# Fitting an antibody to a helix-turn-helix domain

A single tryptophan sits in a loop of this target, a helix-turn-helix domain-containing protein from Bacteroidota. The site around it combines helical and loop surface, with charged side chains among hydrophobic ones. Every structure and binding effect described here was predicted by computation, and none was measured.

Target sequence: MNHLNRAVKEATGKPTTVHIAERIIGEAKALLHHTSWSTAEIAYSLGFEYPTYFNNFFKKHTGTTPLAFRKAT

Starting antibody Fv, heavy and light variable domains: VH: EVQLVESGGGLVKPGGSLRLSCAASGFPFRTKTMHWVRQAPGKGLEWVSSITGLMQTAYYADSVKGRFTISRDNSGNSLFLQMNSLRVEDTAVYYCARQLFKIGRNGIIITLDNWGQGTLVTVSS VL: QSVLTQTPSASGTPGQRVTISCSGSRSNIGGNDVYWFQQFPGAAPQLLIYRNDERPSGVPARFSGSKSDTSASLAISGLRSEDEAHYYCAAYDSSLGRLVFGGGTKVTVL

In silico complex, binder last:
Amino acid sequence: MNHLNRAVKEATGKPTTVHIAERIIGEAKALLHHTSWSTAEIAYSLGFEYPTYFNNFFKKHTGTTPLAFRKAT
Amino acid sequence: EVQLVESGGGLVKPGGSLRLSCAASGFPFRTKTMHWVRQAPGKGLEWVSSITGLMQTAYYADSVKGRFTISRDNSGNSLFLQMNSLRVEDTAVYYCARQLFKIGRNGIIITLDNWGQGTLVTVSS
Amino acid sequence: QSVLTQTPSASGTPGQRVTISCSGSRSNIGGNDVYWFQQFPGAAPQLLIYRNDERPSGVPARFSGSKSDTSASLAISGLRSEDEAHYYCAAYDSSLGRLVFGGGTKVTVL
């Protein structure tokens, strides 16, 4: 379920995973807000190998899916 | 083909200012984190600054905070470094570099995969 | 001053194996992948090894990387005169929130 998080999550502590996640989430929110790009296009532009990895990552860190976030804003 | 071309280097006196530019092409510039890395003559690589894509969040090495400002023009595919209050120890070749950032089932790649040719900044009396 | 510590120089004759070491800490090499750059005189660095031991397309198999604990190594087998260059290790540092570099190793081919 959280298989992405071995890669993103913990090396020696919190700062790497949190810092990287904050940068990615900020850029994702900007793309969702300021473009009409599909979630797949956003995922690839941010460096995600597959859109499902991005969807899960975004939901884990924001509590909502990318599409739901875009709809609410 | 990814290309990064720096310009704006030159000779300047201590206390002076220079503005470096980096023209980018061949990739979706506006979504990529970009970096400035410098190399003093005969020395190693020193990270200077980075700036994120659309959010344009800037980060600086302690040695340049308050003196250097990184910025970008996403519509013009350009990265900039405004250098003020220059010191002799700022003498270096300045490289612009693109961050390679990928997240996959096998982990994260985070590195600098494309570098420009560099532009020389000489700070001397 | 570099965050990662590299041996300053290494040398060999053509055909020999040369090994370059890179030492870090738990906040960088210990938890994050290591990258290697090759820099020829007068040129920009080029990515040589990513994720500890993977080669980009076009990098010869005689270049190999490895990582153990908080240290990493780059080996050049079958050394050639064109391998004479500076080599830098790099890794993300979770404490500093950025990429950090080693001080560089000059490889000389005798």

Residues are numbered sequentially along each chain, without an antibody numbering scheme. In each round, a script edited the incumbent, meaning the best design so far. The first incumbent had no reliable predicted position on the target.

## The heavy loops CDR-H2 and CDR-H3

Round 1 paired heavy L54H with heavy I103N, and the predicted result was a setback. Both edits replaced an aliphatic side chain with a more polar one. Neither design could be placed reliably, so contacts could not explain the difference.

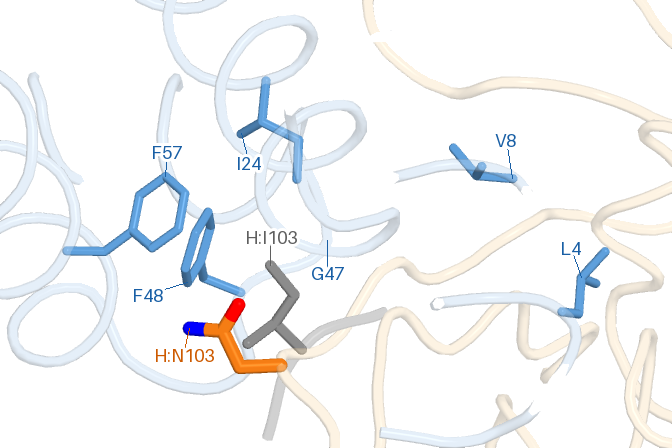
Heavy I103N with target I24, G47 and F48, showing the old side chain in gray, the new one in orange and target residues in blue. In every panel, a dashed line is a polar contact in that particular model; some don't hold up in repeat predictions, and the text doesn't count them.

In round 2, heavy T52V and heavy R105N left the antibody a weaker predicted binder. The pair removed a hydroxyl from CDR-H2 and a positive charge from CDR-H3. The binding position remained uncertain, and the starting design stayed the incumbent.

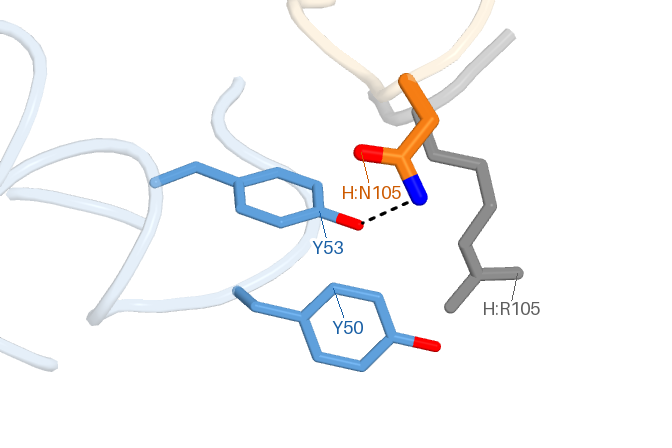
Heavy R105N with target Y50 and Y53.

Round 3's variant, heavy L54I with heavy F101V, showed a large gain in predicted affinity and became the incumbent. A well-defined complex now appeared. In CDR-H2, heavy I54 made a backbone hydrogen bond to target E27 and packed against E27, A30 and L31. In CDR-H3, heavy V101 only grazed target I24, L46 and G47.

Isoleucine branches closer to the backbone than leucine and may have fitted that helical surface better, while valine may have relieved crowding by the phenylalanine ring. Neither edit was tested alone, so the credit belonged to the pair.

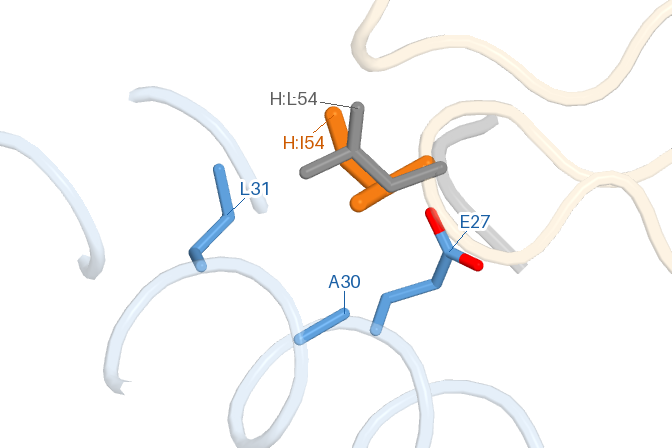
Heavy L54I with target E27, A30 and L31.

## The light loops and their heavy neighbours

Against the target, round 4's heavy I108E and light N32K made for a much worse predicted binder. Heavy I108, in CDR-H3, had packed on target I20. Light N32, in CDR-L1, had packed against target T16 and hydrogen-bonded to it. The variant had no dependable placement. Putting a carboxylate against a hydrophobic side chain could have been costly, as could replacing a short amide with a long lysine.

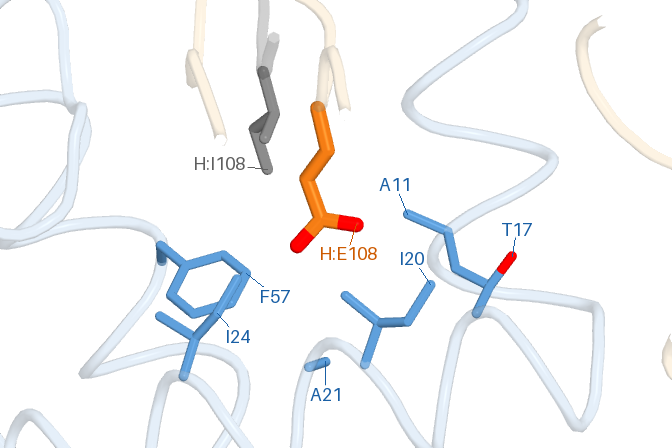
Heavy I108E with target T17, I20, I24 and F57.

Round 5 set heavy Q56R and light Y92K against the incumbent, and the prediction was far weaker binding. Heavy Q56, in CDR-H2, had only brushed target E27, whereas light Y92, in CDR-L3, had packed on target H19 and hydrogen-bonded to R23. The complex became uncertain. Losing the aromatic ring and bringing a positive charge toward R23 offered a plausible explanation, though the heavy edit may have contributed.

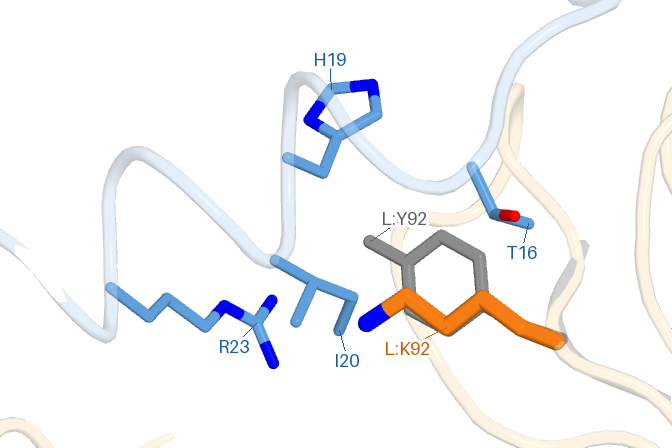
Light Y92K, laid onto the earlier design's pose, with target T16, H19, I20 and R23.

Round 6 combined heavy T52H and heavy I103R, which amounted to a large predicted setback. Heavy T52 had hydrogen-bonded to target E27. Heavy I103 had packed on target I24 and F48, while its backbone hydrogen-bonded to the backbone of G47 and E49. No reliable complex remained. Histidine may have been too bulky for the threonine's place, and arginine was probably a poor match for a hydrophobic patch.

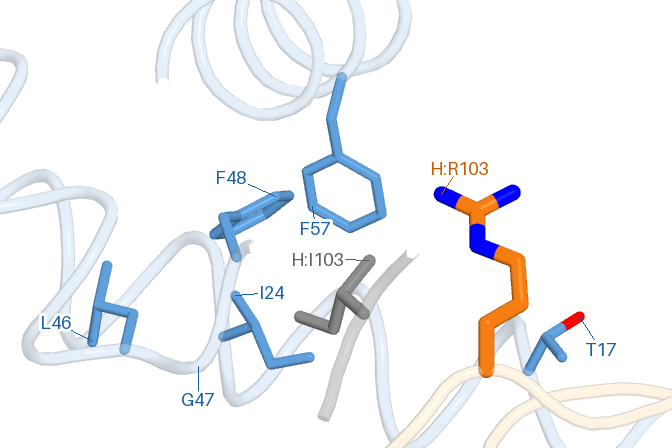
Heavy I103R, laid onto the earlier design's pose, with target I24, G47 and F48.

In round 7, light G31L left the antibody an equally good binder in the prediction and was not kept. The CDR-L1 glycine had scarcely reached target T16, and leucine packed against it. An added contact thus brought no evident benefit, perhaps because it lay at the rim of the interface.

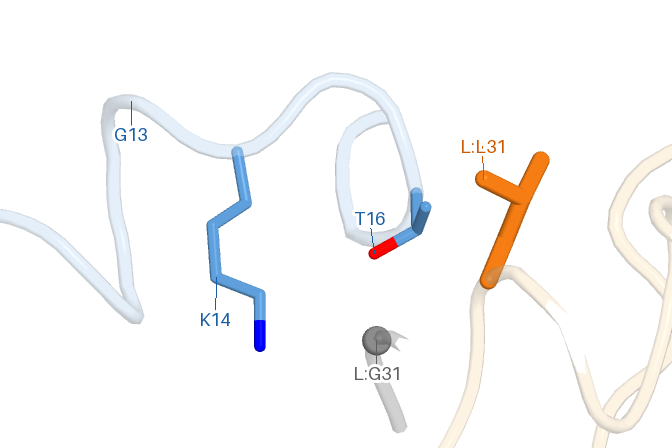
Light G31L with target G13, K14 and T16.

Round 8's variant, heavy I108F with light N32D, showed essentially no change in predicted affinity and was set aside. Heavy F108 still packed on target I20, and light D32 kept the hydrogen bond and packing with target T16, although heavy I103 lost its packing on target I24. Compared with round 4, this suggested that preserving hydrophobic character at heavy 108 and a short polar group at light 32 was enough to maintain the fit.

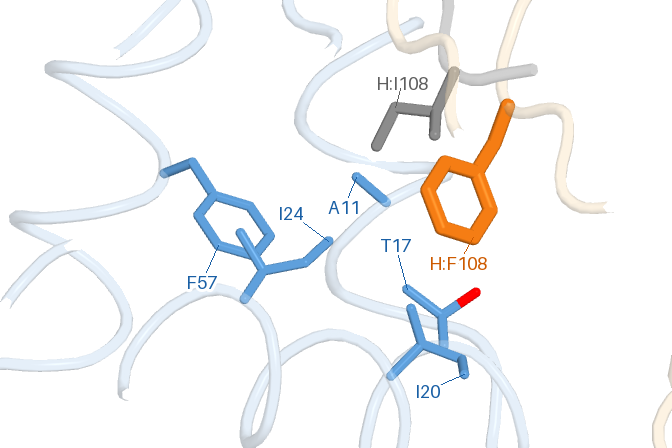
Heavy I108F with target T17, I20, I24 and F57.

## Around target R23 and E27

Against the target, heavy Q99E in round 9 made for a better predicted binder and became the incumbent. This CDR-H3 glutamine had made no lasting target contact, but glutamate formed a salt bridge with target R23. Heavy T52 also took over from heavy Y59 in packing against that arginine. Glutamine and glutamate are nearly the same size, so this single edit pointed to charge pairing as the source of the gain.

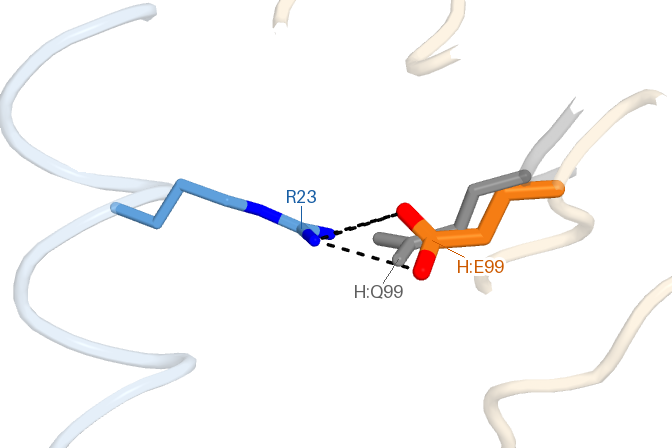
Heavy Q99E with target R23.

Round 10 compared heavy T52D and heavy G107L with the incumbent, and predicted binding was weaker. Heavy D52 kept the packing on target R23 and added a salt bridge to it. However, the threonine's hydrogen bond to target E27 gave way to two negative charges lying close together. Heavy 107, in CDR-H3, made no stable contact before or after. Repulsion may have outweighed the new bridge, though an effect of leucine on loop shape could not be excluded.

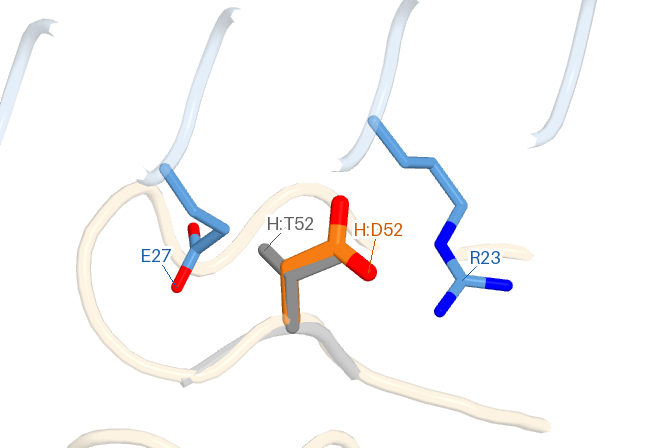
Heavy T52D with target R23 and E27.

For round 11, heavy E99A with heavy G104M, the prediction was a large setback. Alanine gave up the salt bridge to target R23. In CDR-H3, heavy G104 had lightly touched target E49 and Y53, and methionine now packed on E49. The antibody shifted, with heavy Y59 packing on and hydrogen-bonding to target R23 while heavy T52 lost its packing there. The missing bridge was a likely cause, although methionine may have helped displace the antibody.

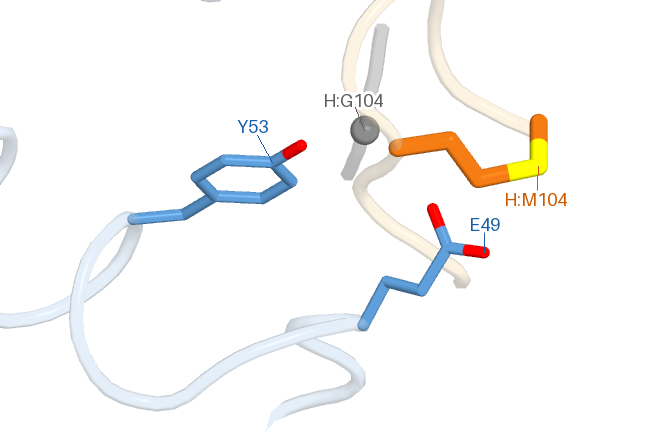
Heavy G104M with target E49 and Y53.

In round 12, heavy E99V and light S94I left the antibody a far weaker predicted binder. Light S94, in CDR-L3, had only skimmed target P15, T16 and H19, while heavy E99 had paired with target R23. The variant could not be placed with confidence. Valine cannot form a salt bridge, so the result again suggested a need for the acid, without clearing the bulkier isoleucine.

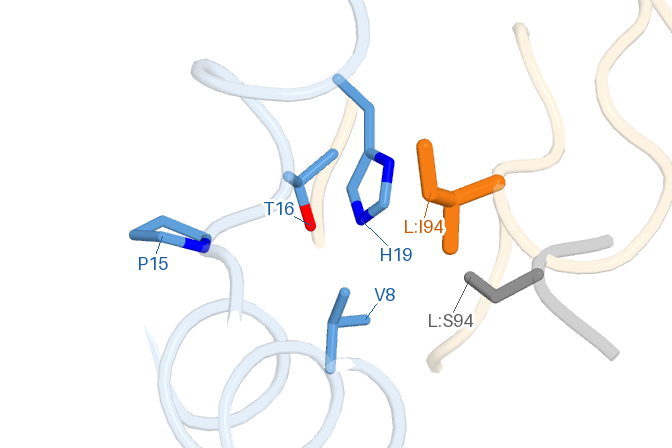
Light S94I with target P15, T16 and H19.

## Target T16, the central helix and the G47–E49 loop

Round 13's variant, light G31D with light S94T, showed no appreciable change in predicted affinity and was not retained. Light D31, like the glycine it replaced, just reached target K14 and formed no salt bridge. Light T94 traded serine's glancing contacts for packing on target T16. As in round 7, more contact with that threonine brought no evident reward.

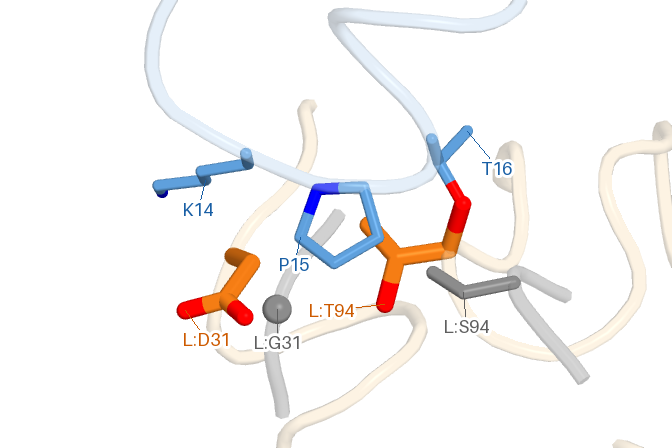
Light S94T and light G31D with target K14, P15 and T16.

Against the target, round 14's heavy M55V and heavy G104T made for a better predicted binder, the new incumbent. In CDR-H2, heavy V55 kept methionine's backbone hydrogen bond and packing with target E27 but lost the packing on A30. Heavy T104 packed on target E49, which glycine had only grazed, and heavy I103 gained packing on target G47.

Both new side chains are compact and branch near the backbone, so they may have steadied their loops. Their contributions could not be separated, and methionine had also reached target E49 in round 11, so that contact alone did not guarantee a gain.

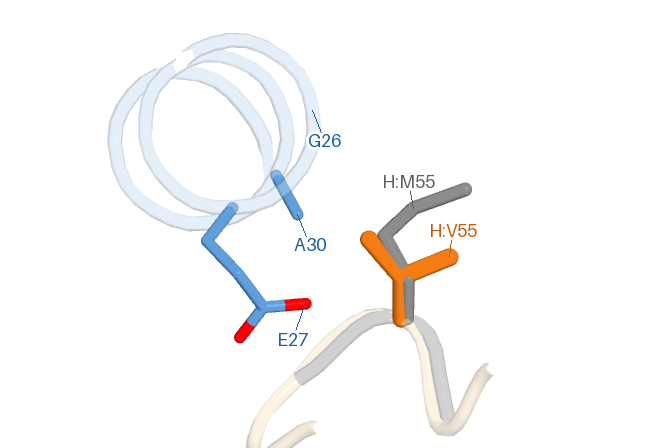
Heavy M55V with target G26, E27 and A30.

Round 15 set light G31L and light Y92W against the incumbent, and predicted binding was about equivalent, so neither was kept. Light 31 had no persistent contact as either glycine or leucine. Light Y92 by now packed on target I20, and tryptophan did the same, suggesting that either aromatic ring could serve.

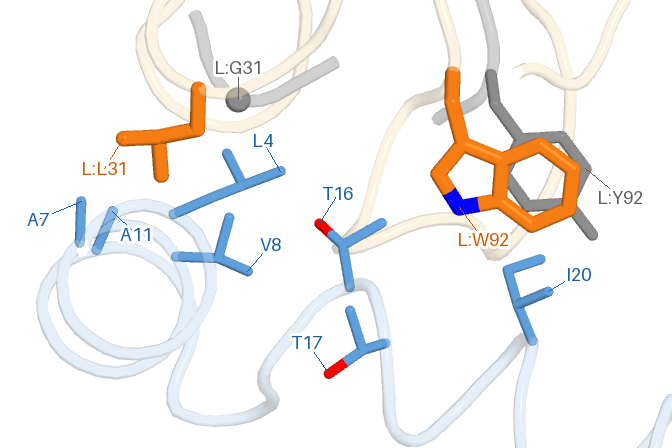
Light Y92W and light G31L with target T16, T17 and I20.

Round 16 paired heavy P28I with light Y92W, a neutral change in the prediction that left the incumbent in place. Heavy 28, in CDR-H1, made no lasting contact in either form. This time light W92 packed on target T16 instead of I20, and heavy R105 gained packing on target H3. The larger ring seemed able to settle in more than one place without a net benefit.

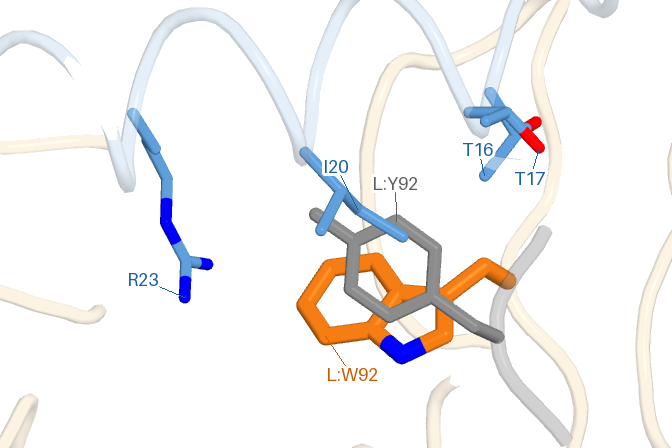
Light Y92W with target T16, T17, I20 and R23.

In round 17, heavy I103T left the antibody a weaker predicted binder and was dropped. Threonine preserved the backbone hydrogen bonds to target G47 and E49 and the packing on F48, but lost the packing on I24 and G47. This isolated edit suggested that isoleucine's larger hydrophobic surface mattered even with the backbone pairing intact, in keeping with the paired asparagine and arginine edits earlier.

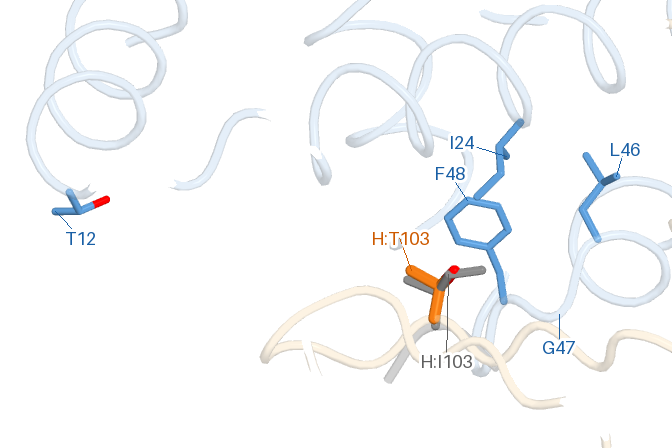
Heavy I103T with target I24, G47 and F48.

## The assembled interface

The best design was the round 14 incumbent, carrying heavy L54I, M55V, Q99E, F101V and G104T with an unchanged light chain. It had a confidently modelled interface and was predicted to bind far better than the start.

Final design: VH: EVQLVESGGGLVKPGGSLRLSCAASGFPFRTKTMHWVRQAPGKGLEWVSSITGIVQTAYYADSVKGRFTISRDNSGNSLFLQMNSLRVEDTAVYYCARELVKITRNGIIITLDNWGQGTLVTVSS VL: QSVLTQTPSASGTPGQRVTISCSGSRSNIGGNDVYWFQQFPGAAPQLLIYRNDERPSGVPARFSGSKSDTSASLAISGLRSEDEAHYYCAAYDSSLGRLVFGGGTKVTVL

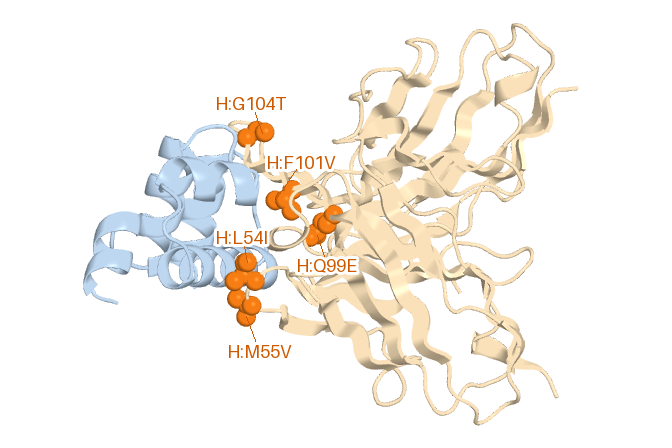
The final complex, with the target in pale blue, the antibody in pale orange and side chains that differ from the start as orange spheres.

The predictions favored an acid at heavy 99 to pair with target R23, and isoleucine at heavy 103 to cover target I24 and F48 while its backbone bonded to G47 and E49. Target E27 was held by the backbone of heavy G53, I54 and V55 and by heavy T52, where a small, neutral hydrogen-bonding side chain appeared best. Heavy I54 covered target A30 and L31, and heavy T31 packed on target W37 and S45. Compact side chains at heavy 55, 101 and 104 were favored, though only as parts of pairs.

Near target I20, which heavy I110 and light Y92 contacted, the predictions supported a hydrophobic residue at heavy 108 and an aromatic one at light 92. Extra contact with target T16 offered little. The changes to avoid, several of them inferred from paired edits, were removing the acid facing R23, placing another acid beside E27, putting lysine at light 32 or 92, and introducing polar or charged side chains against the hydrophobic surface of target I20, I24 and F48.